# Substitutions in an antibody Fv against an actinomycete LuxR C-terminal-related transcriptional regulator

Target sequence: MSTNSRTASLDAPALSPRERQIMIEWILSDRKSDVCGKLHIAPGTMNSHLSRIREKYDRVGRPAPTKAALLARALQDGYLDLHQL

Starting Fv, numbered sequentially along each chain: VH: EVQLVESGPALVKPTQTLTLTCSFSGFSLSTSIIIISWIRQPPGKALEWLALILMVGDAEYITYSSSLKTRLTISKDTSKSQVVLTMTNMDPVDTATYYCARMQKLGGDRGLVLDLWGRGTLVTVSS VL: QPVLTQPPSASGTPGQRVTISCSGSSSNIGFSGVSWYQQVPGTAPKLLIYGNNNRPSGVPDRFSGSKSATSASLAISGLQSEDEADYYCAANSKSPRDFYVFGGGTKLTVL

Modelled complex:
Amino acid sequence: MSTNSRTASLDAPALSPRERQIMIEWILSDRKSDVCGKLHIAPGTMNSHLSRIREKYDRVGRPAPTKAALLARALQDGYLDLHQL
Amino acid sequence: EVQLVESGPALVKPTQTLTLTCSFSGFSLSTSIIIISWIRQPPGKALEWLALILMVGDAEYITYSSSLKTRLTISKDTSKSQVVLTMTNMDPVDTATYYCARMQKLGGDRGLVLDLWGRGTLVTVSS
Amino acid sequence: QPVLTQPPSASGTPGQRVTISCSGSSSNIGFSGVSWYQQVPGTAPKLLIYGNNNRPSGVPDRFSGSKSATSASLAISGLQSEDEADYYCAANSKSPRDFYVFGGGTKLTVL
């Protein structure tokens, strides 16, 4: 039996597949315009998705107000592997 | 100027819990991400990675060595710029120099490395 | 115990070229490449090579690295007495393995 009892179980935000995609691409990019170009979306659409992602994390008590905080959340939730940085 | 300093007891008795503190200063990062690893080295033996903590704001990501994960807990105190490692049920085989080190990506896609090390602190577990 | 395999010792005379091997797998060196650490006796390790063959500032150009698919090599040309130290390779490992792994270390003696 694993004795990882000290690793807390984290409430998952209810992110859509598109929100997860935008979150991951934003974390891995220097500029929002690069994400918009890659995913073929308008800047306003990207900003709306990022706002919604942050709201969903706030709702589960795991705030992500910055790109760096989103990175920590993506690692915690298994959306990214640490080596991808 | 970035610095890391380990502190803790030089001597612990078998079965006791070891508590080590890594104090870091001079971090002027372009990002708000700090990654600290703990590594140990028994006298005359190889380096062994123990755990890491990635810190950003009030969020964190932690992973442990699989062989030691039931005995290790890593935590942060951002107000003091400190990382704390605890290791339960110490045994004479745990006698080692314990290091904290910064883990960072140094360009390219080559993964994370330990680019800055503390001087280490020797912990002796006396039977 | 060490996931990466290094020879336990190596030796050379001043001026010679010495190589130290590091054998890994697709889940570590083949996945993330290799880094090398130098540890002078009585001191903390220091980063010597990152990203297979890059030197941090302050590391002399007589230190170089190379990598094949799952193995790596550290080369020291123009060997000097101050190069006598322990040398460790290291790599990031693919999940779910331990995130970071070291080789067993190589004690380099300068004769």

All structures and binding effects described here are model predictions, not experimental findings.

## Round 1. Heavy-chain L52K

Heavy-chain Leu52, in CDR-H2, rests against target Leu82. Once L52K is made, the predicted interaction is severely undermined, and the starting design remains the current lead. No reliable binding pose emerges, probably because a charged side chain is costly to bury against a leucine.

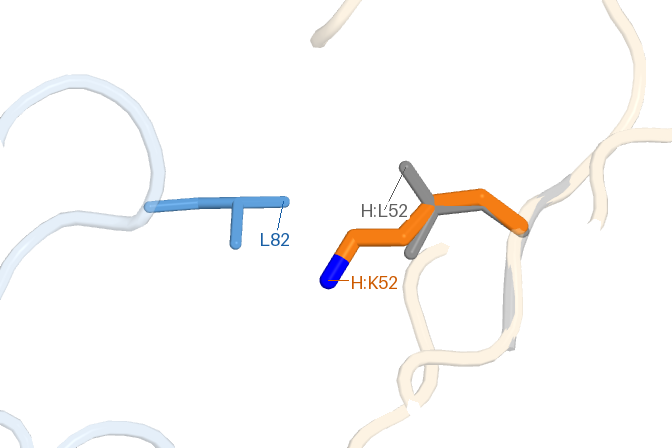
Heavy-chain L52K overlaid on the earlier pose near target Leu82, with the old side chain gray, the new one orange and target residues blue. These views use one predicted model apiece and draw its polar contacts as dashes; the text follows the consensus of the predictions, so the two can differ.

## Round 2. Heavy-chain V56T

Heavy-chain Val56, in CDR-H2, contacts target Ala68 and Ala69. With V56T, the binder is predicted to hold the target more firmly, and this variant becomes the current lead. Thr56 packs against Ala68 alone, so the contacts do not explain the gain. Threonine keeps valine's branched shape while adding a hydroxyl, which may suit a partly exposed position.

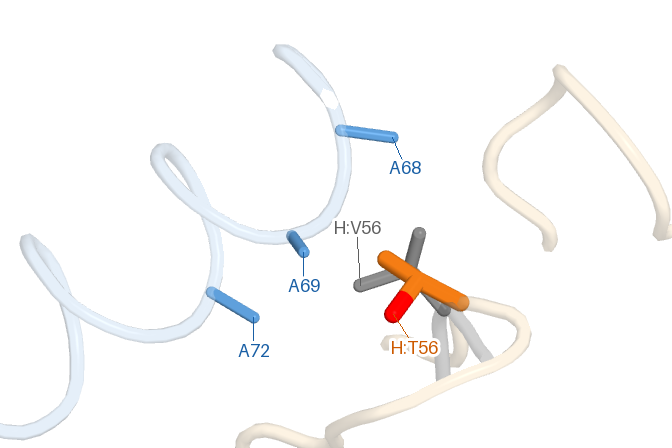
Heavy-chain V56T with target Ala68, Ala69 and Ala72.

## Round 3. Heavy-chain L52F + E60V

In CDR-H2, heavy-chain Leu52 meets target Leu82, and Glu60 forms a backbone hydrogen bond to target Gln76. The L52F + E60V variant shows poorer predicted binding and is set aside. The Fv docks differently, with Phe52 only grazing target Ala72 and Val60 only grazing Ala68. The ring may not fit where leucine did, although either substitution could be responsible.

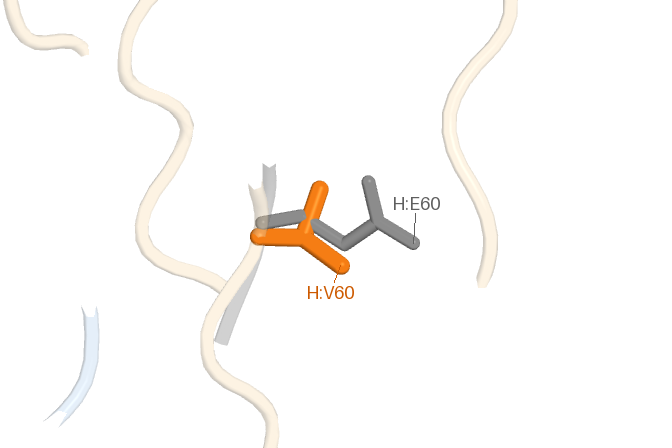
Heavy-chain E60V, with the old binder overlaid on the new pose and no target residue near enough to draw.

## Round 4. Heavy-chain T56I

Here T56I is examined, at the heavy-chain position that touches target Ala68. Predicted binding is diminished, so threonine stays. Ile56 still reaches Ala68, but the pose shifts, suggesting little room for a longer side chain against this helix.

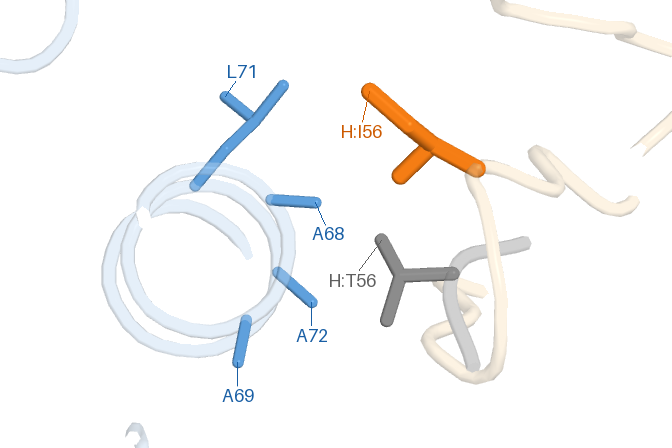
Heavy-chain T56I with target Ala68, Ala69, Leu71 and Ala72.

## Round 5. Heavy-chain L54A + D58E

In CDR-H2, heavy-chain Leu54 lightly brushes target Ala72, Leu75, Leu82 and Leu85, while Asp58 lies against target Pro65. As a variant of the current lead, L54A + D58E is a weaker predicted binder and is dropped. In a shifted pose, Ala54 packs against Leu82 and Glu58 has no stable partner. New contacts form elsewhere, but heavy-chain Lys105 stops packing against Leu85 and light-chain Ser93 loses its backbone hydrogen bond to target His83. Leu54 may fill useful space, though its effect is not isolated.

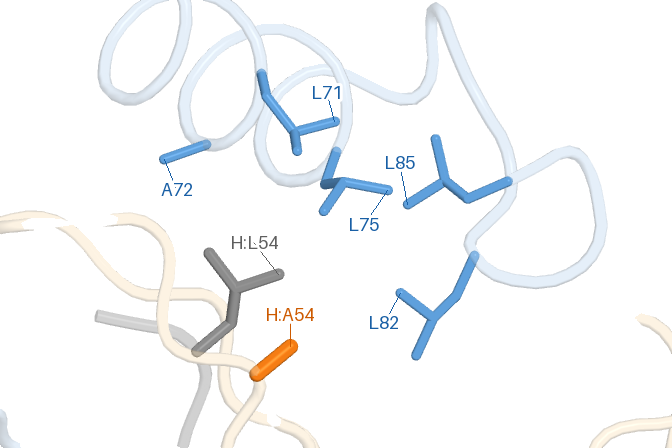
Heavy-chain L54A with target Leu71, Ala72, Leu75, Leu82 and Leu85.

## Round 6. Heavy-chain T56S + E60S + L112I

Heavy-chain Thr56 touches target Ala68, Glu60 bonds through its backbone to target Gln76, and Leu112 of CDR-H3 contacts target Leu82. Once T56S + E60S + L112I is introduced, the predicted interaction is weakened, and the current lead stands. All of those contacts persist, and Ser56 adds a hydrogen bond to the backbone of target Ala69. The contacts therefore offer no explanation for the loss.

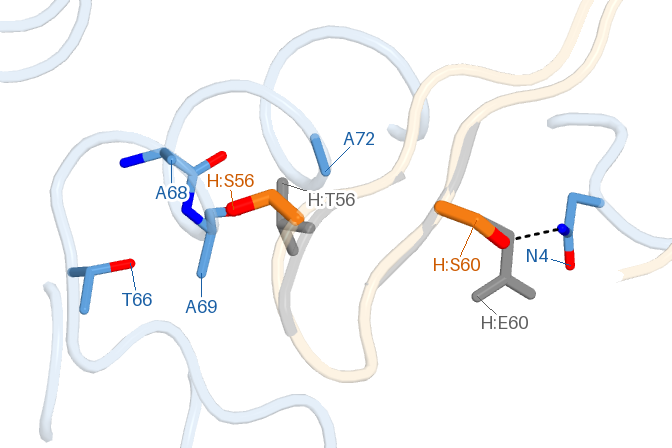
Heavy-chain T56S + E60S with target Asn4, Thr66, Ala68, Ala69 and Ala72.

## Round 7. Heavy-chain E60L + K105M + light-chain K94H

Heavy-chain Glu60 bonds to target Gln76, while Lys105 of CDR-H3 packs against target Leu85 and hydrogen-bonds to its backbone. Light-chain Lys94, in CDR-L3, grazes target His83. With E60L + K105M + K94H, the binder is expected to hold the target less firmly, and the set is discarded. In a different pose, Leu60 skims target Ala68, Met105 meets Leu75 and Asp81, and His94 meets Asp11 and Arg62. Methionine cannot donate lysine's side-chain hydrogen bond, which may contribute.

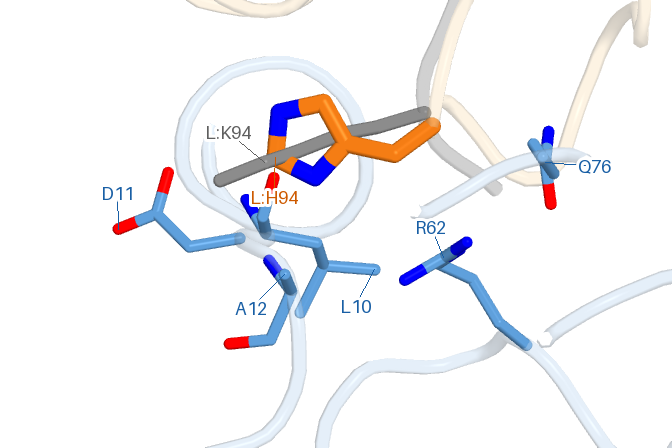
Light-chain K94H with target Leu10, Asp11, Ala12, Arg62 and Gln76, the old binder overlaid on the new pose.

## Round 8. Heavy-chain L54T + L112A

Heavy-chain Leu112 packs against target Leu82, and Leu54 sits loosely among target Ala72, Leu75, Leu82 and Leu85. The L54T + L112A variant shows much poorer predicted binding and is not retained. The model finds no dependable pose. Shortening both leucines plausibly strips away the nonpolar surface that receives Leu82.

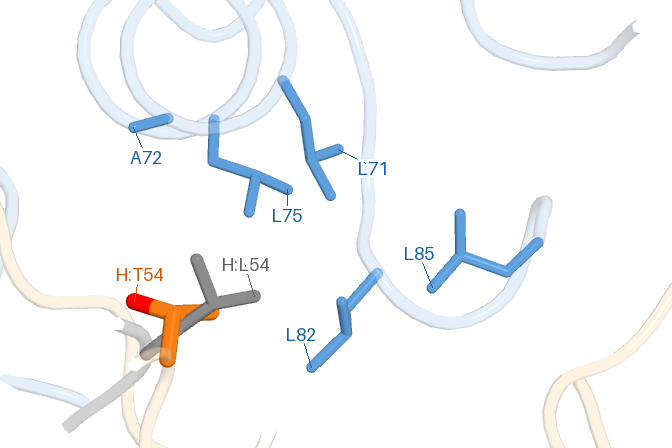
Heavy-chain L54T with target Leu71, Ala72, Leu75, Leu82 and Leu85.

## Round 9. Heavy-chain L52P

Here L52P is examined, replacing a heavy-chain leucine that contacts target Leu82. Predicted binding is reduced, and leucine is kept. Pro52 still touches Leu82, and new contacts include a salt bridge from heavy-chain Asp58 to target Arg73, but light-chain Ser93 loses its bond to target His83. Proline is shorter and lacks a backbone NH, so it may fill the site poorly or distort the strand.

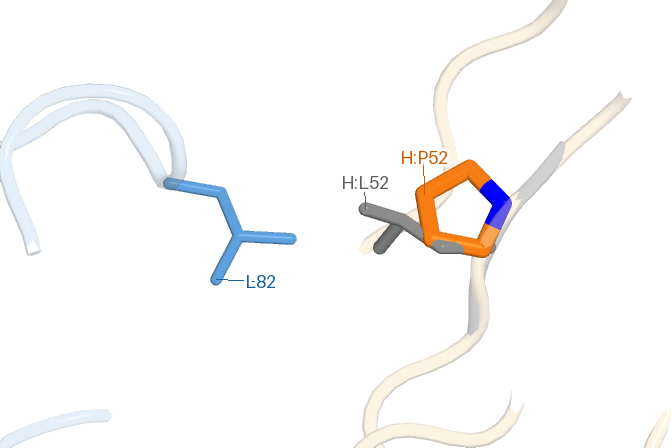
Heavy-chain L52P with target Leu82, the old binder overlaid on the new pose.

## Round 10. Heavy-chain E60R + R110S + light-chain F99Y

Heavy-chain Glu60 bonds to target Gln76, and Arg110 of CDR-H3 brushes target His83. Light-chain Phe99, in CDR-L3, packs against target Leu82 and His83. Relative to the current lead, E60R + R110S + F99Y is a weaker predicted binder and is abandoned. The pose shifts, leaving Arg60 only grazing target Ala72 and Gln76, Ser110 without steady contact, and Tyr99 on Leu82 alone. Losing the Gln76 bond and the His83 packing may outweigh a new contact between heavy-chain Ala59 and target Ala69.

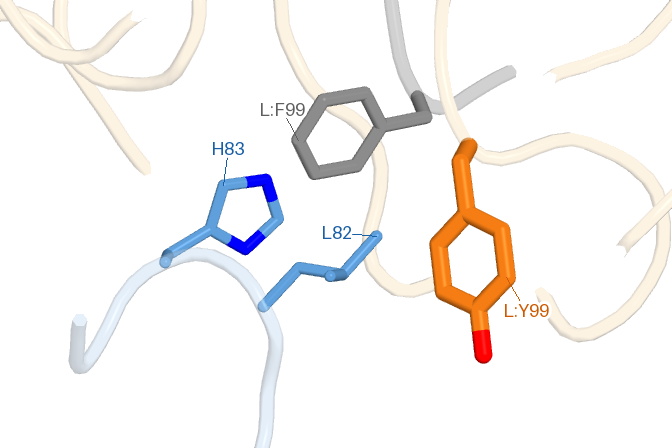
Light-chain F99Y with target Leu82 and His83.

## Round 11. Heavy-chain A59F

Heavy-chain Ala59, in CDR-H2, makes slight contact with target Ala72, Arg73 and Gln76. Once A59F is made, the predicted interaction is undermined, so the current lead is unchanged. Phe59 packs against Ala72 and Gln76, but the pose shifts, breaking the hydrogen bonds from heavy-chain Glu60 to Gln76 and from Lys105 to target Leu85. The ring is probably too bulky for this space.

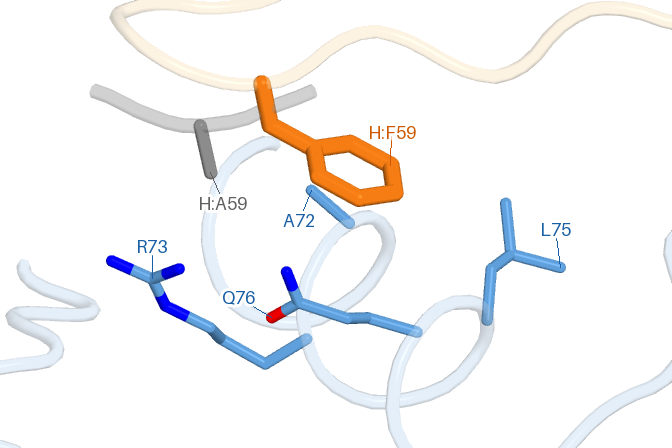
Heavy-chain A59F with target Ala72, Arg73, Leu75 and Gln76.

## Round 12. Heavy-chain D58E + light-chain F31I

Heavy-chain Asp58 contacts target Pro65, and light-chain Phe31, in CDR-L1, contacts target His83. With D58E + F31I, the binder is predicted to grip the target more firmly, giving a new current lead. Ile31 keeps the His83 contact, while the longer Glu58 reaches target Ala69 as well as Pro65. Heavy-chain Leu54 now packs against target Ala72, and heavy-chain Ile62 and Tyr64 form backbone hydrogen bonds with target Ser5 and Asn4, respectively. This broader interface may explain the gain, but neither substitution can be credited alone, and D58E also featured in the weaker variant of round 5.

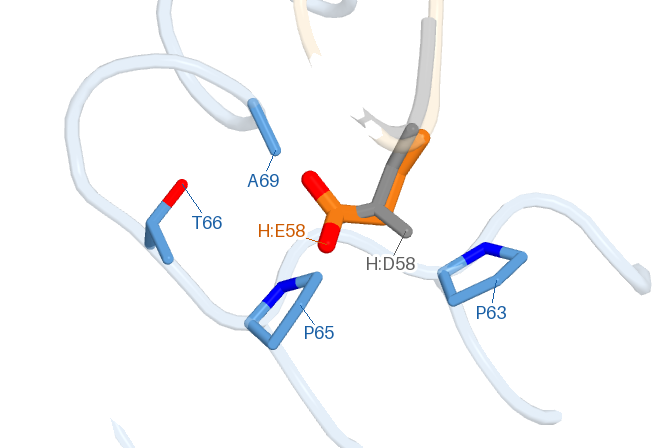
Heavy-chain D58E with target Pro63, Pro65, Thr66 and Ala69.

## Round 13. Heavy-chain L52K + Y61V + light-chain K94R

Heavy-chain Leu52 and Tyr61, both in CDR-H2, contact target Leu82 and Leu75, respectively, and light-chain Lys94 now packs against target His83. The L52K + Y61V + K94R variant shows far poorer predicted binding and is discarded. The Fv docks differently: Lys52 skims target Gly78 and Tyr79, Val61 meets Leu80, and Arg94 has no stable partner. Given round 1, L52K alone could account for this.

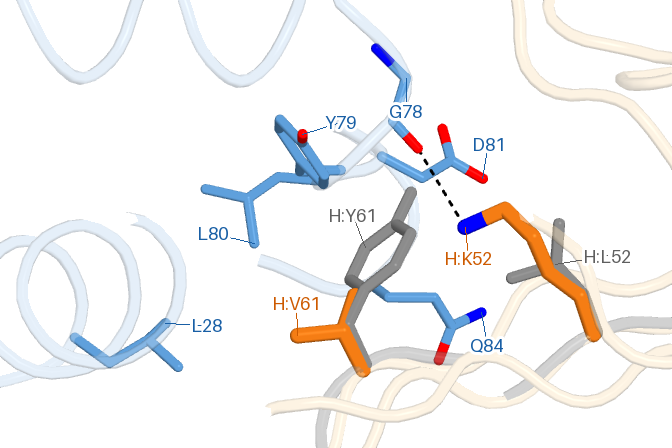
Heavy-chain Y61V + L52K with target Leu28, Gly78, Tyr79, Leu80, Asp81 and Gln84, the old binder overlaid on the new pose.

## Round 14. Heavy-chain K105E + light-chain S93Q

Here K105E + S93Q is examined. Heavy-chain Lys105 packs against and bonds to target Leu85, and light-chain Ser93, in CDR-L3, forms a backbone hydrogen bond to target His83. Predicted binding is greatly diminished, and the pair is dropped. No credible pose is obtained. Leu85 ends the modelled chain, so its carboxylate may repel Glu105, though the larger Gln93 could also interfere.

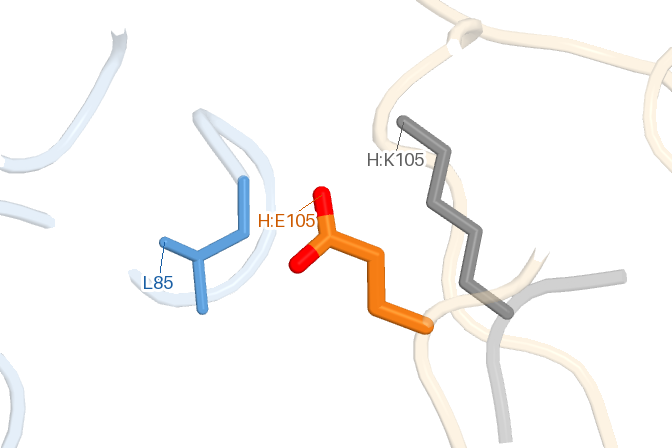
Heavy-chain K105E with target Leu85.

## Round 15. Heavy-chain G108P

Heavy-chain Gly108, in CDR-H3, has no steady contact with the target. As a variant of the current lead, G108P is predicted to be about equally effective and is not adopted. Pro108 likewise stays clear of the target. Heavy-chain Lys105 loses its hydrogen bond to target Leu85, suggesting that this bond alone is not decisive.

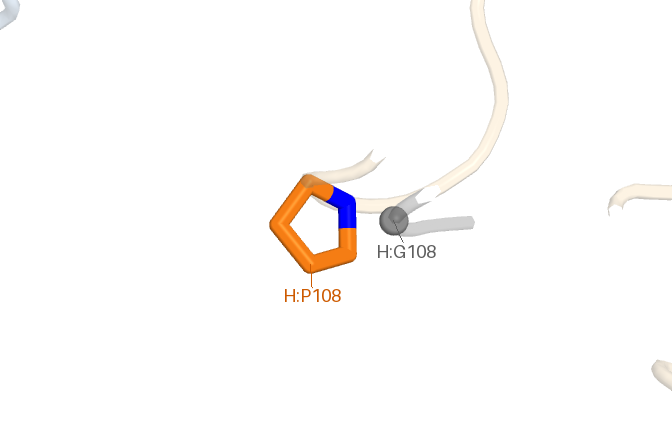
Heavy-chain G108P, with no target residue near enough to draw.

## Round 16. Light-chain N53S

Light-chain Asn53, in CDR-L2, does not consistently touch the target. Once N53S is made, the predicted interaction is essentially preserved, and the current lead is retained. Ser53 also lies outside the interface, which likely explains the neutral result. A new contact between heavy-chain framework Lys69 and target Thr3 brings no evident benefit.

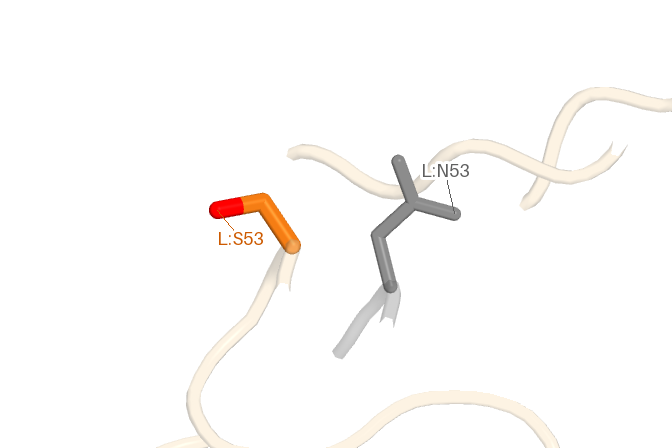
Light-chain N53S, with no target residue close enough to show.

## Round 17. Heavy-chain Y61W + light-chain R97Q + F99W

Heavy-chain Tyr61 packs against target Leu75. In CDR-L3, light-chain Arg97 forms a backbone hydrogen bond to target Asn4, and Phe99 contacts target Leu82 and His83. With Y61W + R97Q + F99W, the predicted hold on the target is looser, and the set is not kept. Trp61 hydrogen-bonds to the Leu75 backbone and packs against target Leu75, Gln76 and Leu82. However, Gln97 loses Asn4, and Trp99 trades His83 for target Asp81. Contacts between light-chain Ser93 and His83, and between heavy-chain Ile33 and target Leu71, also disappear. The larger rings may crowd the region around Leu82.

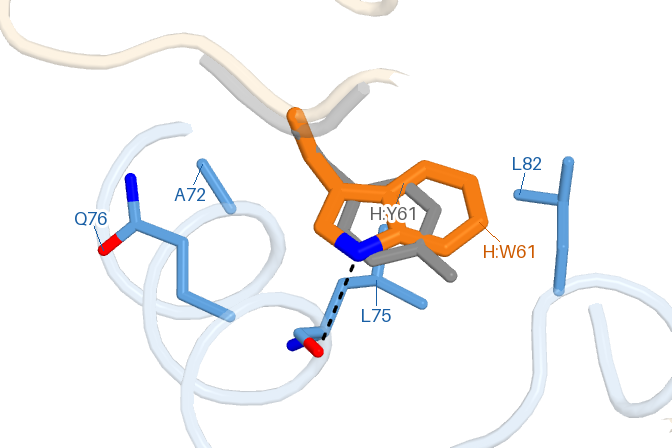
Heavy-chain Y61W with target Ala72, Leu75, Gln76 and Leu82.

## Round 18. Heavy-chain A59V + R110S + light-chain K94S

Heavy-chain Ala59 now packs against target Arg73, Arg110 has no steady contact, and light-chain Lys94 touches target His83. The A59V + R110S + K94S variant shows better predicted binding and becomes the current lead. Val59 covers target Ala72 and Arg73, Ser94 retains His83, and Ser110 remains unengaged. As the pose shifts, heavy-chain Tyr61 gains target Gln76 and light-chain Ser95 forms a backbone hydrogen bond to target Asp81. Heavy-chain Ile33, Leu54 and Glu58 release target Leu71, Ala72 and Pro65, respectively. Valine may fill a space too tight for phenylalanine, but the contributions are not separated.

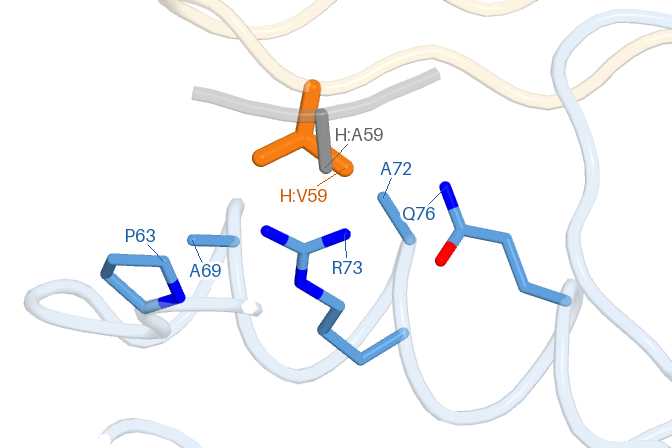
Heavy-chain A59V with target Pro63, Ala69, Ala72, Arg73 and Gln76.

## Final design and features the predictions favor

The best design overall carries heavy-chain V56T + D58E + A59V + R110S and light-chain F31I + K94S. Its interface is modelled with confidence, and its predicted binding is far better than that of the starting Fv.

Final Fv: VH: EVQLVESGPALVKPTQTLTLTCSFSGFSLSTSIIIISWIRQPPGKALEWLALILMTGEVEYITYSSSLKTRLTISKDTSKSQVVLTMTNMDPVDTATYYCARMQKLGGDSGLVLDLWGRGTLVTVSS VL: QPVLTQPPSASGTPGQRVTISCSGSSSNIGISGVSWYQQVPGTAPKLLIYGNNNRPSGVPDRFSGSKSATSASLAISGLQSEDEADYYCAANSSSPRDFYVFGGGTKLTVL

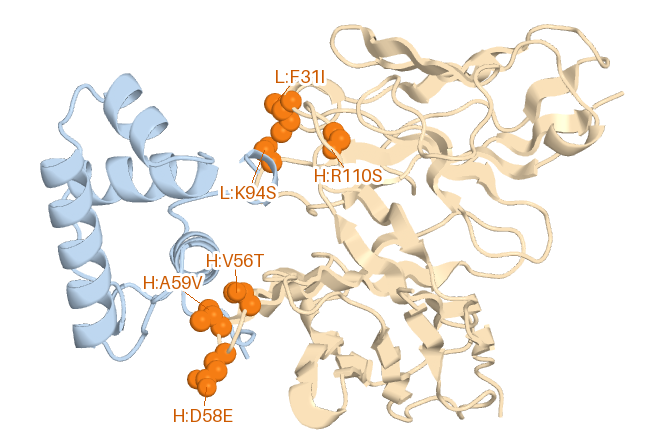
The final complex, with the target pale blue, the binder pale orange and side chains that differ from the start as orange spheres.

The predictions favor nonpolar packing around target Leu82, supplied by heavy-chain Leu52 and Leu112 and light-chain Phe99. Target His83 is met by that same phenylalanine and by light-chain Ile31 and Ser94. Target Leu85 appears best served by heavy-chain Lys105, which offers both an aliphatic stem and a positive hydrogen-bond donor.

Along the target helix from Ala68 to Gln76, the predictions favor compact branched side chains: heavy-chain Ile33 and Thr56 at Ala68, and Val59 at Ala72 and Arg73. Heavy-chain Tyr61 adds a ring over Leu75 and Gln76, while heavy-chain Glu60 and light-chain Ser95 provide backbone hydrogen bonds to Gln76 and Asp81, respectively.

In the heavy chain, the predictions argue against lysine or proline at 52, isoleucine at 56 and phenylalanine at 59. Evidence from combined substitutions also cautions against shortening heavy-chain Leu54 and Leu112, replacing Glu60 or Lys105, or enlarging light-chain Phe99.